# Minibinder variants against the Dictyoglomus ferric uptake regulatory protein

The binder covered a mostly helical surface of the ferric uptake regulatory protein from Dictyoglomus, together with neighbouring strands and loops. This surface mixed aliphatic and aromatic side chains with polar and charged ones.

Target sequence: MQRETRQRRLIMEILSNSMDHPDALTVFRRAQDRKAKVSIGTVYRTLELLVKEGKALKFYDANAIARYDAKTEFHHHLICKVCGKVQDLDASLFKSEHMVKEIEEKTHFKNIEYHLTIYGICEECAKAGN

Starting binder sequence: MKKFKVILKFEDENGEEREEEYIASSPEEMYKVQDKAGEKLVPAAKSLVMQRFAGRVFEALMEVYDNYEEVDEDIVVEEGGNTLKIIPLN

This is the structural model for those sequences.
């Protein structure tokens, strides 16, 4: 049985329980709230390793801050360009068999998966004159 | 083995300008520089500008760590008057 570090499990647990798509600094502060002895450098490296291993997704918000998501199944992110609010969109809501078929025909790739980051202005910001 | 000077200029949590200088002579030392920089930047990262700066600092340091023998030019990160410079020495 392969052993995982306590720090890696803690970071994955924090990320999995965070529904707000935290940045690395927020993950670090949440680890400190749990009295974990983890450095910020370890948090950054662990998050990047989880992304490289396909166990987390990384995207950039409207302020160019990297955000992380433990939910790796097919879904999309909608980001407000004004306030930075991030909302998950179910992939079934924006099913595009035409887009996938066109990509497969032009590239000959199979089993296409995609994660869209969609930028817009949320209802609240639009009402405020944005 | 490549050596780097890392110069970090930033506004701390009290609004005071700080300058930190580190030397790394190995990937392991560069990893330690990342942690040392973190000890200074985390308390300072309360504004959006400082959060963005801190993230860019850690990304740059990690890039040098991952490509340690391949970095031959200065790397400069600037954000809101704060700077990071990573300077190859050999």
């Amino acid at each position: 049985m392969q052993r995982e570090t306590r720090q890696r499990r803690l970071i994955m647990e924090i990320l999995s329980n965070s529904m707000d798509h935290p940045d690395a600094l927020t993950v670090f502060r949440r680890a400190q709230d749990r009295k974990a002895k983890v450095s910020i450098g370890t948090v950054y490296r662990t998050l990047e390793l989880l992304v490289k291993e396909g166990k987390a997704l990384k995207f950039y918000d409207a302020n160019a801050i990297a955000r992380y998501d433990a939910k790796t199944e097919f879904h999309h992110h909608l980001i407000c360009k004004v306030c930075g609010k991030v909302q998950d969109l179910d992939a079934s809501l924006f099913k595009s068999e035409h887009m996938v078929k066109e990509i497969e025909e032009k590239t000959h790739f199979k089993n296409i998966e995609y994660h869209l980051t969609i930028y817009g202005i949320c209802e609240e910001c639009a009402k405020a004159g944005n | 083995m490549k050596k780097f000077k890392v110069i970090l200029k930033f506004e701390d949590e009290n609004g005071e300008e700080r300058e930190e200088e580190y030397i790394a002579s190995s990937p392991e030392e560069m990893y330690k520089v990342q942690d040392k920089a973190g000890e200074k930047l985390v308390p300072a990262a309360k504004s959006l500008v400082m959060q963005r700066f801190a993230g860019r600092v850690f990304e740059a340091l990690m890039e040098v760590y991952d490509n340690y023998e391949e970095v031959d030019e200065d790397i400069v990160v600037e954000e809101g008057g704060n700077t990071l410079k990573i300077i190859p020495l050999n």

The 90-residue minibinder met the target with two helices. Helix 1 lay against target L25, F28 and R29 and the stretch from target S39 to R45. Helix 2 crossed target I40, Y44, R45, E48 and K52 and reached target K58, Y60, N63 and I65.

Every structure, gain, loss and neutral effect described here was estimated by computation rather than measured. Each design was made from the running best and compared with it. Target residues are labelled as such, and all others belong to the binder.

## F58M

F58M, in helix 2, scored far above the start and became the running best. F58 had rested against target I40 and Y44, whereas M58 kept only the contact with target Y44. Y31 also lost its hydrogen bond to target T42, and E59 came near the like-charged target E48. These contacts did not explain the gain, although a flexible methionine may have fitted more easily than a rigid ring.

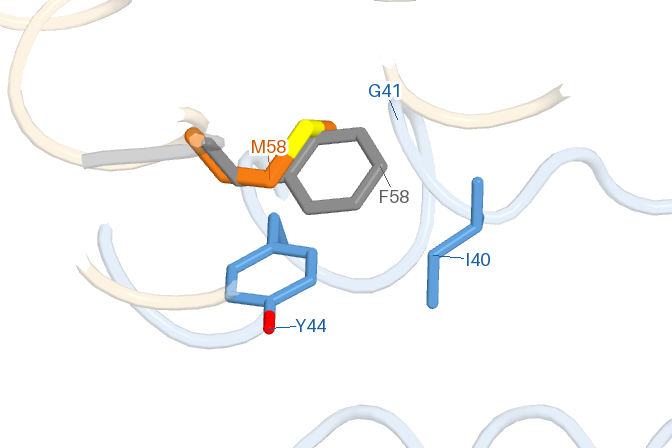
F58M beside target I40, G41 and Y44, with the old side chain gray, the new one orange and target residues blue. The close-ups each come from a single predicted structure, whose polar contacts are dashed; only those that persist from model to model count as bonds in the text.

## G55Q

G55Q gave a better predicted binder and was carried forward. The helix 2 glycine had only grazed target Y44. Glutamine hydrogen-bonded to the backbone of target A64 and A66 and lay against target I65 and A66. L48 and R52 gained contact with target I65, while E59 lost its hydrogen bond to target Y60. The amide probably helped by satisfying exposed backbone groups, and replacing glycine may also have steadied the helix.

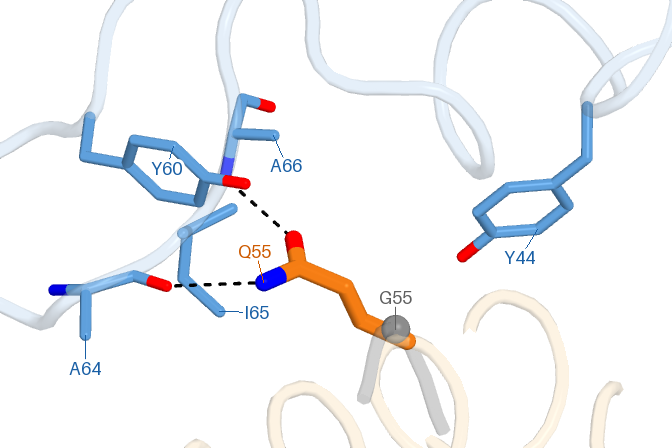
G55Q with target Y44, Y60, A64, I65 and A66.

## Q51R/R52F

The helix 2 pair Q51R/R52F scored about level with the running best and was not kept. Q51 had only brushed the target, but R51 formed a salt bridge with target D23. F52 kept the arginine's contact with target I65 and added target A64. The extra contacts brought no net benefit.

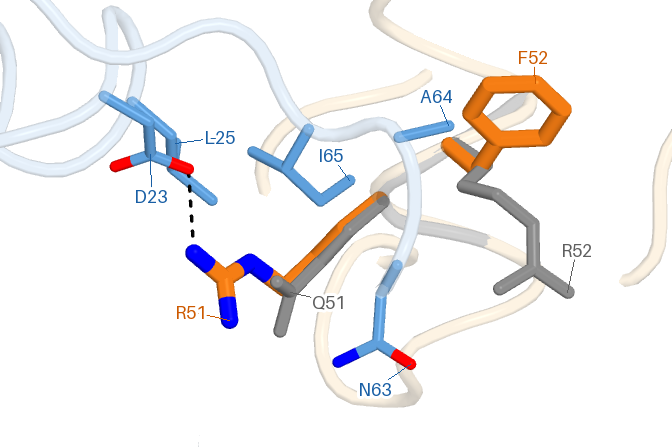
Q51R/R52F with target D23, L25, N63, A64 and I65.

## R52K/A54R

With R52K/A54R, the design was a far poorer predicted binder. The shorter K52 gave up the arginine's packing against target I65. R54, also in helix 2, only skimmed target L25 and Y44, much as alanine had skimmed the latter. Lost packing and an unpaired charge beside hydrophobic residues were both plausible causes, but their effects could not be separated.

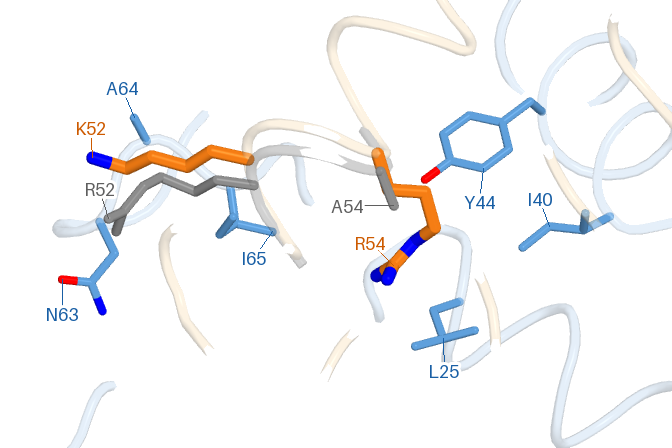
R52K/A54R near target L25, Y44, N63, A64 and I65.

## R52F

R52F alone scored below the running best. Phenylalanine again touched target A64 as well as I65, but L48 lost its own contact with target I65, so the ring may have displaced a useful neighbour. Since Q51R/R52F had been neutral, Q51R appeared to offset this cost, perhaps through its salt bridge.

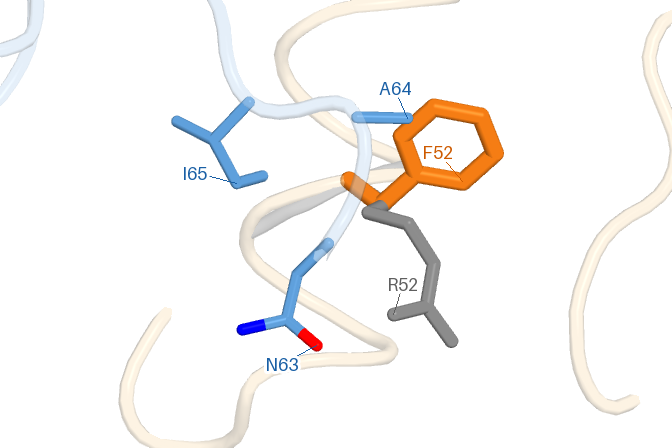
R52F beside target N63, A64 and I65.

## Y31E/M62L

Y31E/M62L produced a better predicted binder and became the running best. In helix 1, Y31 had leaned on target R45, and E31 preserved that packing while adding a salt bridge. In helix 2, L62 covered target R45 and E48 as methionine had, and E59 regained its hydrogen bond to target Y60. Charge pairing was an attractive explanation, though neither substitution was tested alone.

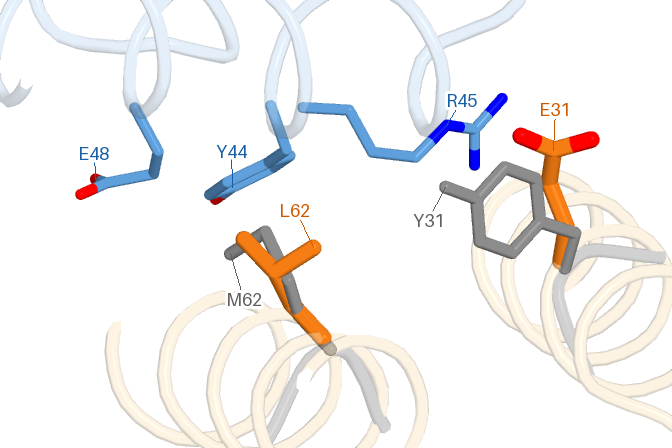
Y31E/M62L with target Y44, R45 and E48.

## D35L

D35L, in helix 1, scored far below the running best. Aspartate had hydrogen-bonded to target S39 and paired with the charge of target R45, whereas leucine merely rested against the serine. E31 and Q34 also lost their interactions with target R45, although D66 gained a salt bridge to it. The nonpolar side chain seemed to dismantle a polar network.

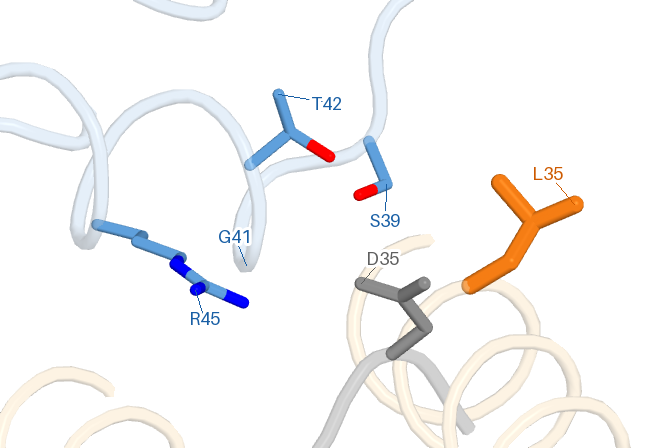
D35L with target S39, G41, T42 and R45.

## K36Q/A37V

Predicted binding was essentially unchanged by K36Q/A37V, and the pair was left behind. Neither helix 1 position had a stable contact with the target before or after, which fitted the result. E59 lost its hydrogen bond to target Y60 at no evident cost.

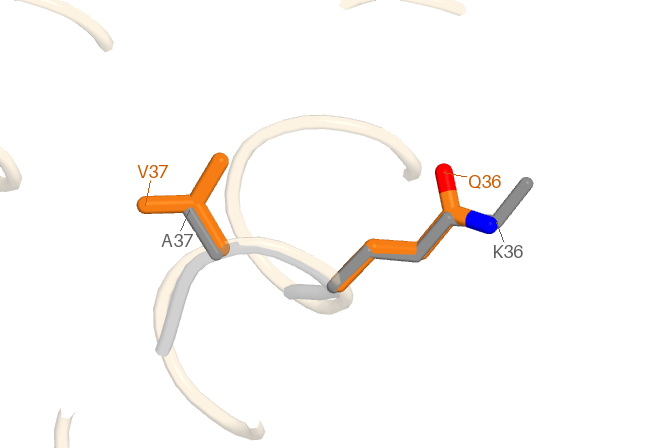
K36Q/A37V, with no target residue near enough to be drawn.

## D35H

D35H made a far poorer predicted binder. Histidine touched target S39 but reproduced neither the aspartate's hydrogen bond to it nor the salt bridge to target R45. This time no contacts were lost elsewhere. Large losses with both leucine and a polar ring suggested that the position needed the small, negatively charged side chain itself.

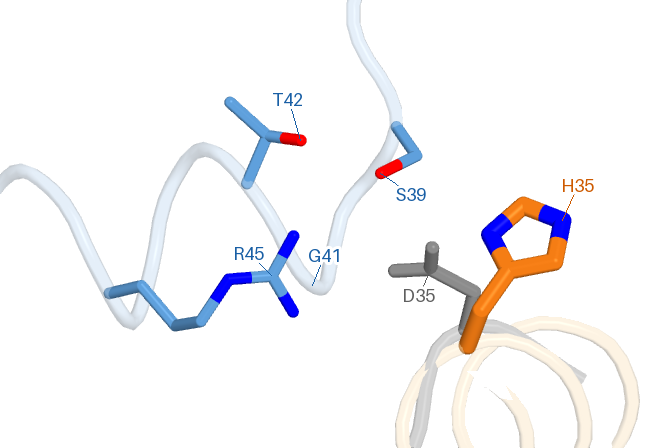
D35H with target S39, G41, T42 and R45.

## V42L/D66E

V42L/D66E scored on a par with the running best and was not adopted. In helix 1, V42 had contacted target L25 and I40, while the longer leucine met target F28 instead. In helix 2, E66 preserved the salt bridge to target K52. Elsewhere, Q34 gained packing against target R45 and M58 lost a contact with target I40. Both substitutions conserved their chemistry, which probably made them tolerable.

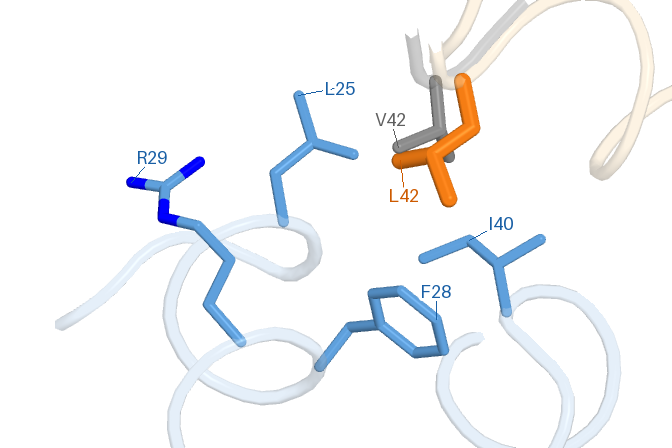
V42L with target L25, F28, R29 and I40.

## F10Y

F10Y was neither a better nor a poorer predicted binder, so F10 stayed. This strand 1 position made no lasting target contact with either ring, and the added hydroxyl apparently had nothing to offer the interface.

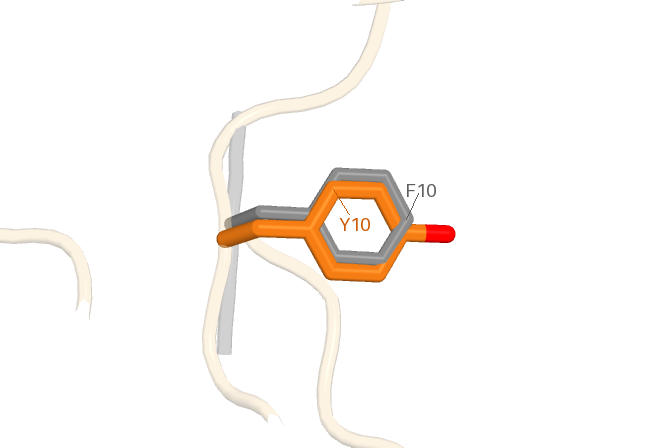
F10Y, with no target residue close enough to show.

## L48K/Q51I

The design carrying L48K/Q51I roughly tied with the running best and did not replace it. L48 had touched target N63 and I65, and lysine retained only the former. I51 settled against target I65, which glutamine had scarcely reached. R52 shifted from target I65 to target A64, and E59 lost its hydrogen bond to target Y60. Packing along helix 2 seemed simply to have been redistributed.

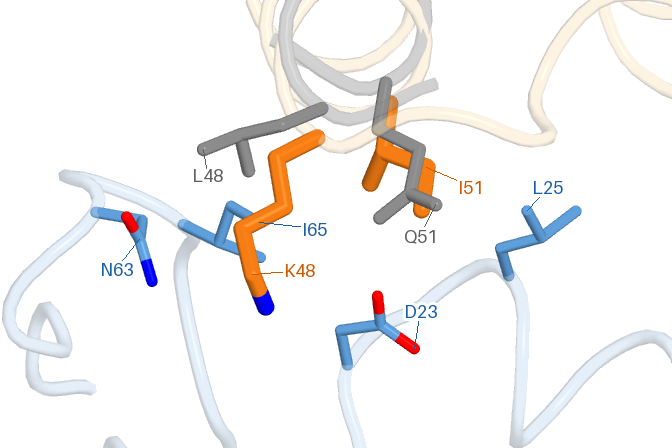
L48K/Q51I with target D23, L25, N63 and I65.

## I23E/A54L

I23E/A54L scored above the running best, and both substitutions were carried forward. A54 had made no stable target contact, but L54 reached from helix 2 to target L25. Q34 also gained contact with target G41. Position 23, in strand 2, stayed out of the interface. The new hydrophobic contact between leucines was the likelier source of the gain, although no design isolated it.

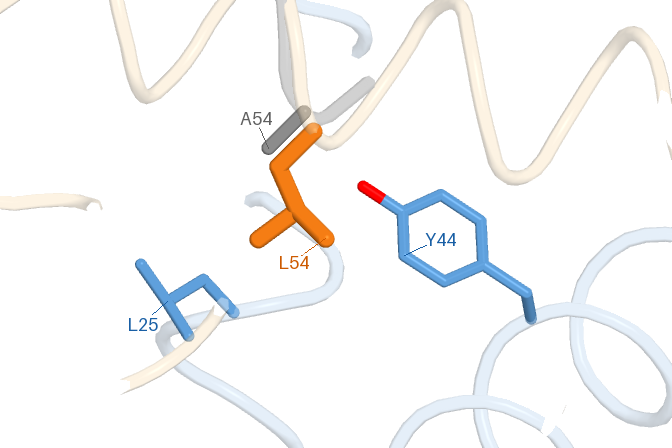
A54L beside target L25 and Y44.

## R52K/Q55R

A poorer predicted binder resulted from R52K/Q55R. Position 52 exchanged its contact with target I65 for target N63. R55 still lay against target I65 and A66 and added target Y60, but kept only the backbone hydrogen bond to target A64, losing the one to target A66. Q34 also lost contact with target G41. Unlike glutamine's amide, an arginine side chain cannot accept a hydrogen bond, which may have mattered, though R52K could also have caused the drop.

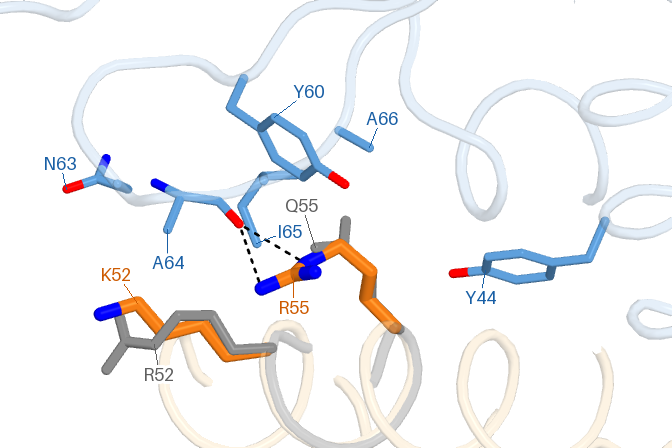
R52K/Q55R with target Y60, N63, A64, I65 and A66.

## Y65R

Y65R scored much like the running best and was set aside. This helix 2 tyrosine had touched target R45 in the starting design but no longer held a stable contact. Arginine put a positive charge near target R45 without an evident penalty, possibly because solvent screened the repulsion.

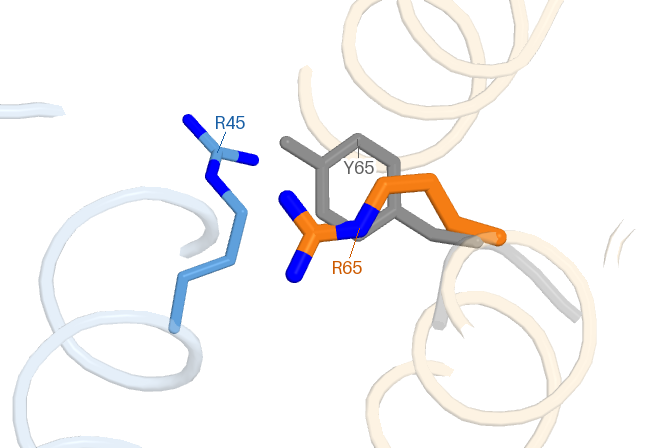
Y65R near target R45.

## K36Q/Q51P

K36Q/Q51P scored far below the running best. Position 36 remained off the interface. Q51 had lightly brushed target D23, L25 and I65, and proline brushed only the last. Q34 lost its packing against target G41, as did L48 against target I65. K36Q had been tolerated alongside A37V, so suspicion fell on proline, which lacks a backbone amide hydrogen and could have distorted helix 2.

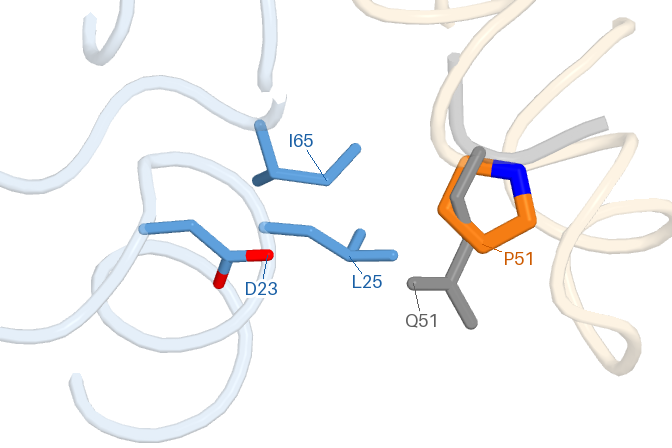
Q51P with target D23, L25 and I65.

## D66W

D66W left predicted binding about the same and was not retained. The aspartate's salt bridge from helix 2 to target K52 gave way to tryptophan packing against target E48, L49 and K52. The broader contact may have compensated for the lost charge pair.

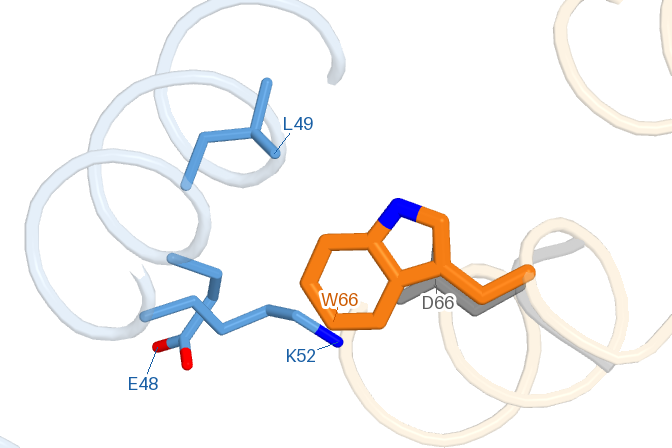
D66W with target E48, L49 and K52.

## The final design and what the predictions favor

The best design overall carried I23E/Y31E/A54L/G55Q/F58M/M62L. It was a far better predicted binder than the start, and its interface was modelled with confidence.

Final binder sequence: MKKFKVILKFEDENGEEREEEYEASSPEEMEKVQDKAGEKLVPAAKSLVMQRFLQRVMEALLEVYDNYEEVDEDIVVEEGGNTLKIIPLN

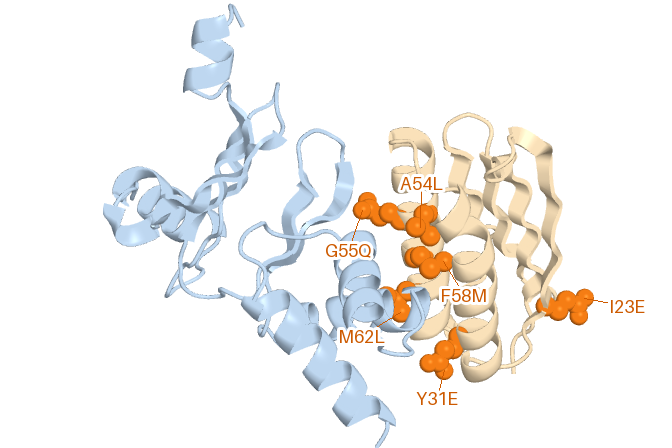
The final complex, with the target pale blue, the binder pale orange and side chains that differ from the start shown as orange spheres.

On helix 1, the predictions favored acidic side chains facing target S39 and R45. The evidence was strongest for D35, with E31 and Q34 joining it around the target arginine. An aliphatic residue at position 42 suited the hydrophobic patch of target L25, F28 and I40.

On helix 2, they favored methionine over phenylalanine at position 58, against target Y44, and glutamine at 55 to engage the backbone of target A64 and A66. Leucine fitted at 54, beside target L25, and at 62, over target R45 and E48, though each arrived with a second substitution. L48 and R52 lay against target I65, and no replacement of R52 brought a gain. E59 paired with target K58, while position 66 accepted either an acid or a large aromatic near target K52.

The predictions argued against removing the carboxylate at 35 or introducing phenylalanine alone at 52. On the less direct evidence of paired substitutions, they also disfavored proline at 51, lysine at 52 and arginine at 54 or 55.